# A helical minibinder against pantothenate kinase

A phenylalanine on one of the target's helices lay at the heart of this site, touched by every helix of the starting binder. The target was pantothenate kinase from a flowering plant (Pentapetalae), possibly a single domain of it, and the binder was a three-helix protein of 70 residues. All structures and binding effects were computed rather than measured, and may be mistaken.

Target sequence: MVWYIIPKATGGGAFKFADLFKEKLGILFDKEDEMCSLVGGVNFLLKTVPREAFTYLDGQKKFVEIDHNDLYPYLLVNIGSGVSMIKVDGDGKYERISGTSLGGGTFLGLGKLLTKCKSFDELLELSHHGNNRVIDMLVGDIYGGTDYSKIGLSSTAIASSFGKAISDGKELEDYQPEDVARSLLRMISNNIGQIAYLNALRFGLKRIFFGGFFIRGLEYTMDTISVAVHFWSRGEAKAMFLRHEGFLGALGAFTSYNDQSHNDLKPHHHTVQRAILNCSGHNFRHIPVTSNLNESETIECSINLV

Starting binder: SLLEEVLQKARSGNPEDIKEAMEMVTEYFDNLIKKVEKQPDDEDNKELIRFLKSQQRQFIEFFEDILEDQ

That central residue was target F254, with Y257 close by. Target F44 and F247 lay toward one end of the site, and F17, F21, K24 and L25 toward the other. Each design carried one script-chosen substitution and was compared with the reference, the best design up to that point.

## Helix 1 and target F44

The first substitution, L7I, altered a binder leucine that rested against target F44. Predicted affinity decreased relative to the starting design, which remained the reference. The isoleucine only grazed F44, and binder L48 lost its contact with target F17. Isoleucine has the same volume as leucine but branches nearer the backbone, which probably made it a poorer fit against the ring.

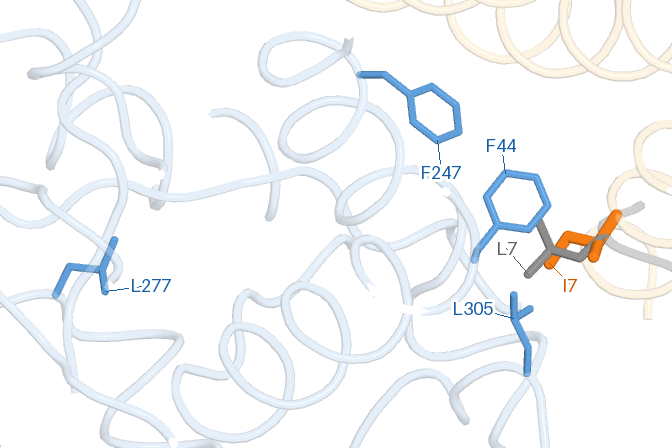
L7I beside target F44 and F247, with the old side chain gray, the new one orange and target residues blue. In every panel, a dashed line is a polar contact in that particular model; the text counts only contacts that most of the models share.

The next change was A10R, at an alanine that lightly brushed target F44 and T48. The computed outcome was a large decline in binding, and the alanine was kept. The arginine made only a glancing contact with T48, and the binder shifted, losing contacts that included the hydrogen bond from its Q55 to the backbone of target A250. A long, charged side chain may have been hard to accommodate so near F44.

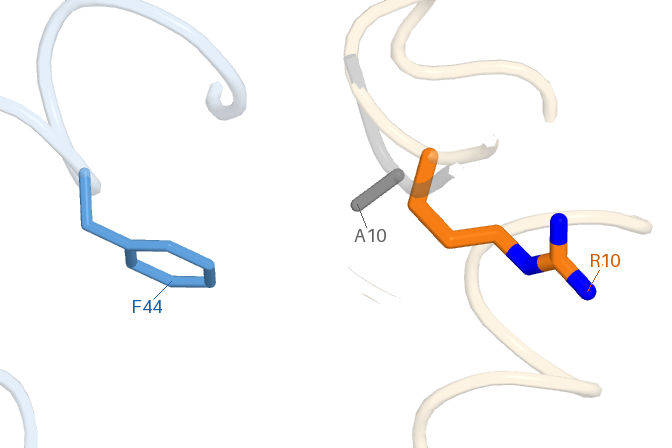
A10R beside target F44.

L7A shortened the leucine that lay against target F44. Predicted affinity for this variant went down, so L7 stayed. The alanine still touched F44, while binder E47 lost target F17 and binder Q58 moved from target G246 to A250. Together with L7I, this suggested that leucine's particular reach and shape mattered more than simply touching the ring.

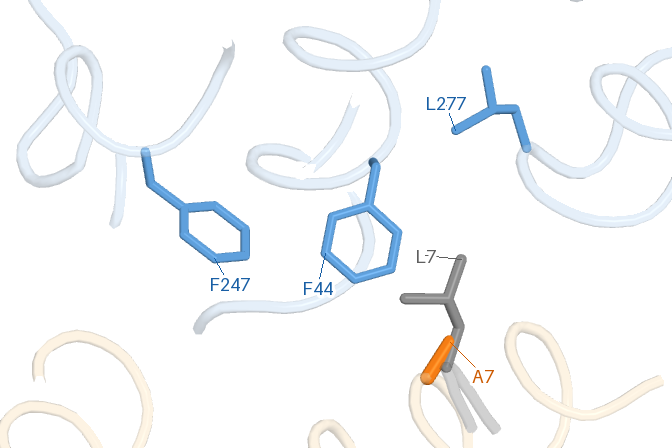
L7A with target F44, F247 and L277.

## Helix 2 and target L25

K35Q replaced a binder lysine that leaned on target L25. Modelled affinity was roughly maintained, and the reference did not change. The glutamine made the same contact. Both side chains can offer methylene groups to a leucine, so the positive charge probably contributed little here.

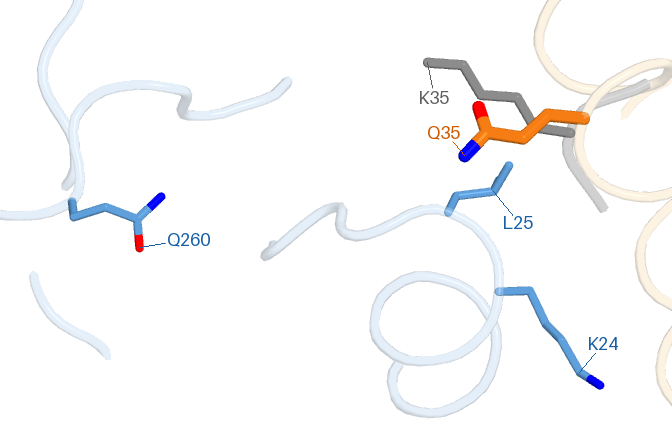
K35Q near target K24 and L25.

## Helix 3 and the hydrophobic patches along it

F62W enlarged a binder phenylalanine nestled among target F44, L45, V49, H244 and F247. The predicted result was a decline in binding, and the substitution was dropped. Tryptophan kept these neighbours except V49. The larger ring system apparently fitted this mostly hydrophobic pocket less well, despite having more surface to offer.

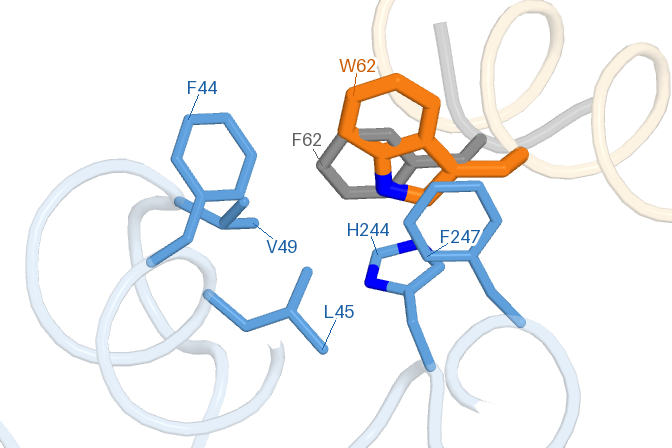
F62W among target F44, L45, V49, H244 and F247.

Nearer the start of the helix, F51L replaced a ring that contacted target I5, F17 and F21. Predicted affinity went up, and this design became the reference. The leucine retained F17 and F21 but gave up I5. On helix 1, binder L3 and V6 gained target F44, and L3 also reached N258, although some contacts disappeared, including the hydrogen bond from binder Q55 to target A250. A smaller hydrophobic side chain may have let the whole binder settle more comfortably.

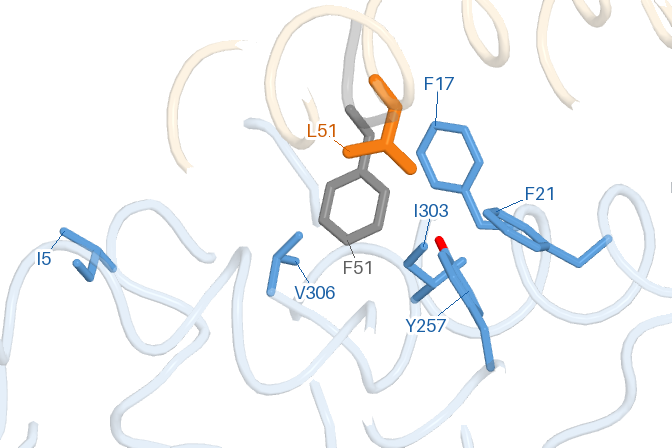
F51L with target I5, F17 and F21.

With L51 in place, Q58A trimmed a glutamine that lay against target A250. Computed affinity decreased relative to the new reference, so Q58 was retained. The alanine scarcely reached target F247 and A250, and binder L3 lost target N258. Because A250 is itself small, the binder probably needed a longer side chain to span the gap.

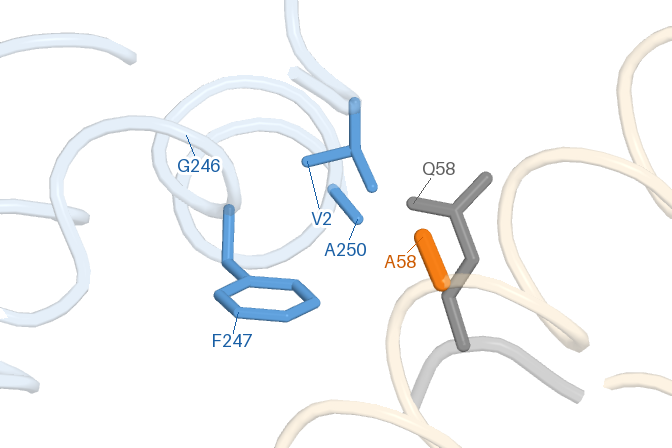
Q58A near target G246, F247 and A250.

Another design introduced F62N, where the phenylalanine now touched target L251 as well as F44, L45, V49, H244 and F247. Binding was predicted to decline, and the reference stood. Asparagine contacted only target G246 and F247, and the binder moved, with its L3 exchanging F44, T255 and N258 for S37 and L251. A short polar amide presumably could not fill the space the ring had occupied.

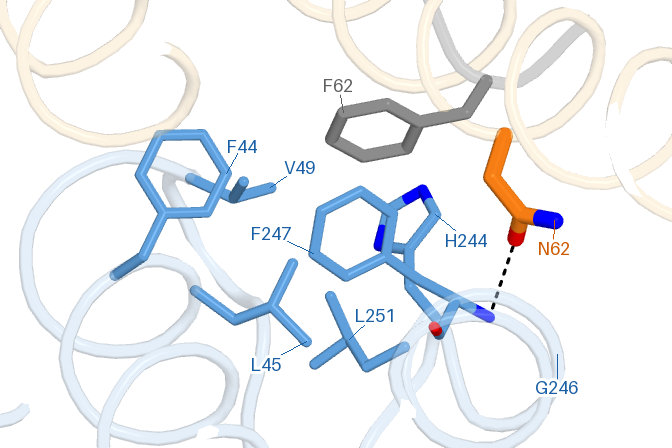
F62N with target F44, L45, V49, G246 and F247.

F62S put serine in place of the same pocket-bound phenylalanine. Predicted affinity fell sharply, and F62 was again kept. Serine touched only target F247, and the binder again shifted on the target. The substitutions at this position together suggested a pocket that favored a hydrophobic side chain of about phenylalanine's size.

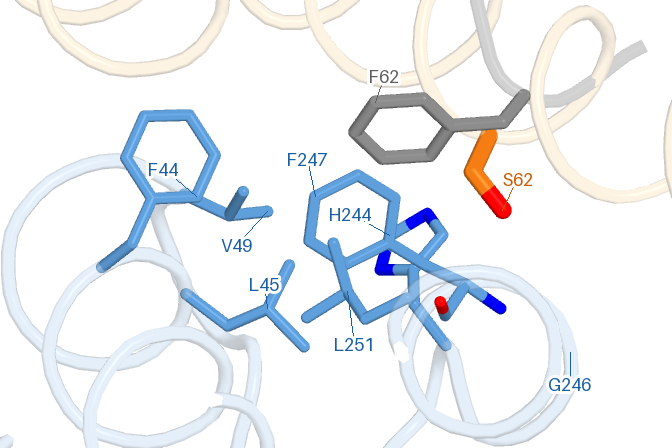
F62S with target F44, L45, V49, H244 and F247.

L51A cut back the leucine that sat against target F17 and F21. Modelled affinity decreased, leaving L51 in the reference. The alanine made only faint contact with target P7 and F17, while binder L3 and V6 lost target F44 and binder A10 lost target T48. Since leucine had outperformed both phenylalanine and alanine, an intermediate size seemed to suit this patch.

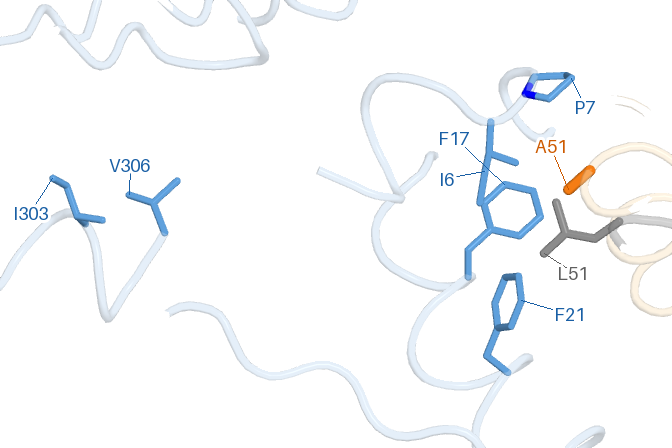
L51A near target P7, F17 and F21.

## Helix 2 and target F254

The substitution V25Y was made at a binder valine in contact with target F254. The computed outcome was a steep decline in binding, and the valine stayed. Tyrosine still touched F254, but the binder was displaced: its V6 lost both F44 and F254, and its L3 lost F44. The bulky ring probably crowded the place where helices 1 and 2 met over F254.

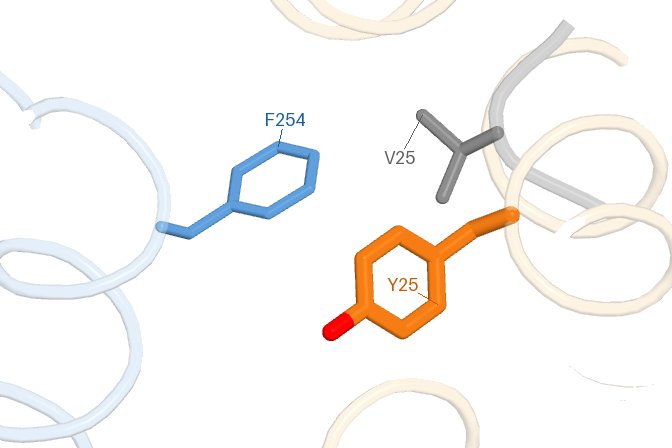
V25Y beside target F254.

F29Y added a hydroxyl to a binder ring that, in the reference, rested on target Y257. Predicted affinity rose, and Y29 was carried forward with L51 in the new reference. The tyrosine touched both F254 and Y257, while binder R11 gained contact with target H68 and binder D65 settled against target H244. No hydrogen bond from the new hydroxyl to the target appeared, so the benefit may have come from a better-placed ring.

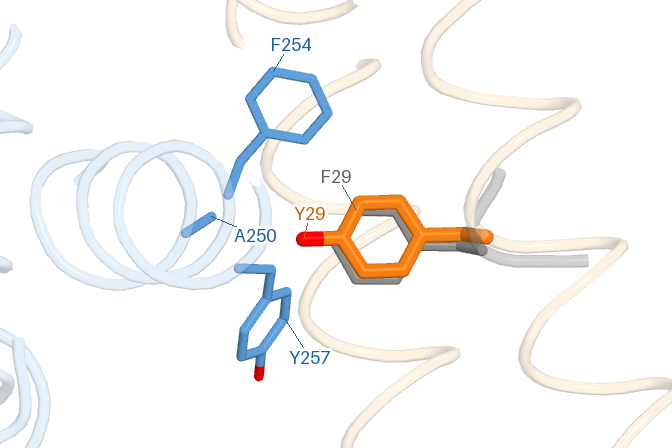
F29Y with target A250, F254 and Y257.

## Polar groups near target Y257 and F247

Q55E put a negative charge on a helix 3 side chain that lay against target Y257 and hydrogen-bonded to it. Expected affinity decreased, and the glutamine was retained. Glutamate preserved both interactions and added target A250, but binder L3 and V6 lost target F44, and binder A10 lost target T48. The local contacts did not explain the result, though partly burying a carboxylate generally costs more than burying a neutral amide.

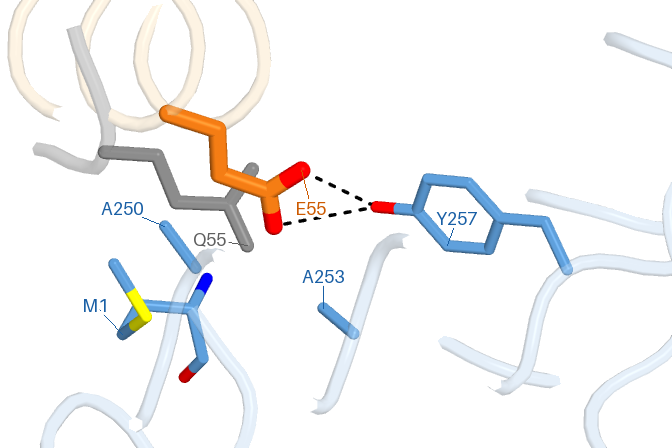
Q55E near target A250, A253 and Y257.

Further along that helix, E61R reversed the charge of a glutamate that touched target F247. The prediction was for weaker binding, so E61 stayed. Arginine found no lasting partner on the target, and the same contacts of binder L3, V6 and A10 disappeared. Losing F247 may have mattered, but no salt bridge to the target was broken here, so the role of charge was unclear.

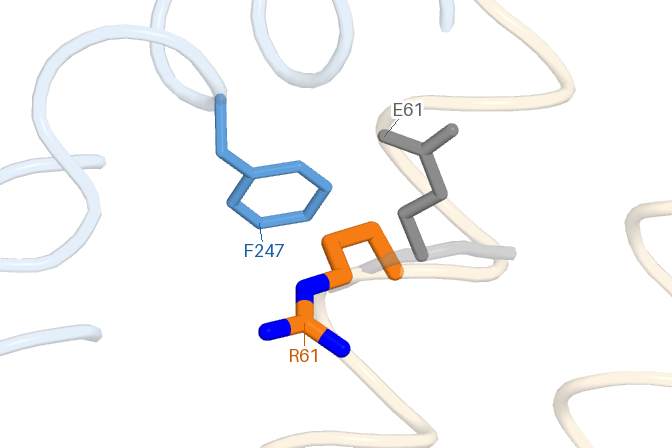
E61R beside target F247.

On helix 2, Y28F removed the hydroxyl from a tyrosine that contacted target F254, Y257 and N258. Predicted affinity for the variant went down, and Y28 was kept. Phenylalanine held on to F254 and Y257 but not N258, suggesting that the hydroxyl extended the ring's reach to that polar residue. Binder D42 gained a salt bridge with target K24, while the same helix 1 contacts vanished again. Their loss after such different substitutions made them an uncertain explanation for any one result.

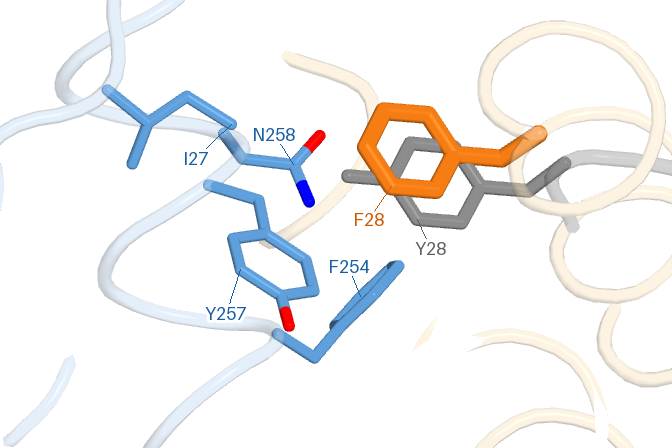
Y28F with target F254, Y257 and N258.

## The interface as a whole

The best design combined F51L and F29Y, and was predicted to bind far better than the starting binder, with a confidently modelled interface.

Final binder: SLLEEVLQKARSGNPEDIKEAMEMVTEYYDNLIKKVEKQPDDEDNKELIRLLKSQQRQFIEFFEDILEDQ

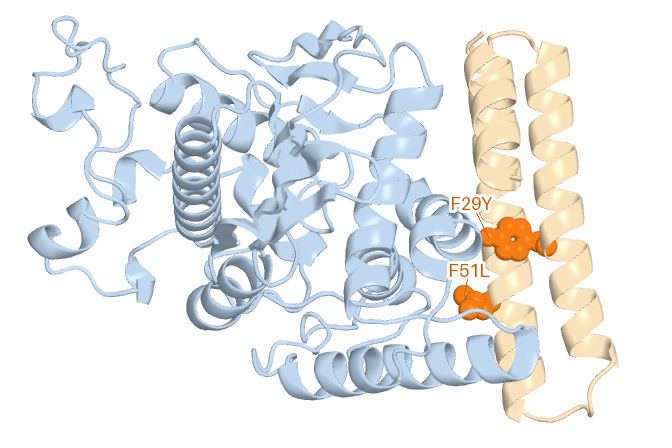
The final complex, with the target pale blue, the binder pale orange and the side chains changed by F29Y and F51L as orange spheres.

The predictions favored a binder that covered the target's aromatic residues with hydrophobic side chains of closely matched size. On helix 3, that meant phenylalanine at 62 for the pocket around target F44 and F247, and leucine at 51 against target F17 and F21. On helix 2, it meant tyrosines at 28 and 29 over target F254 and Y257, beside a compact valine at 25. Helix 1 did best with leucine at 7 and a small residue at 10. Among the binder's polar positions, glutamine was favored at 55 and 58 and glutamate at 61, while 35 accepted lysine or glutamine.

The changes to avoid, by these predictions, were added bulk at 10, 25 or 62, shortened side chains at 7, 51, 58 or 62, isoleucine at 7, a negative charge at 55, arginine at 61 and loss of the hydroxyl at 28.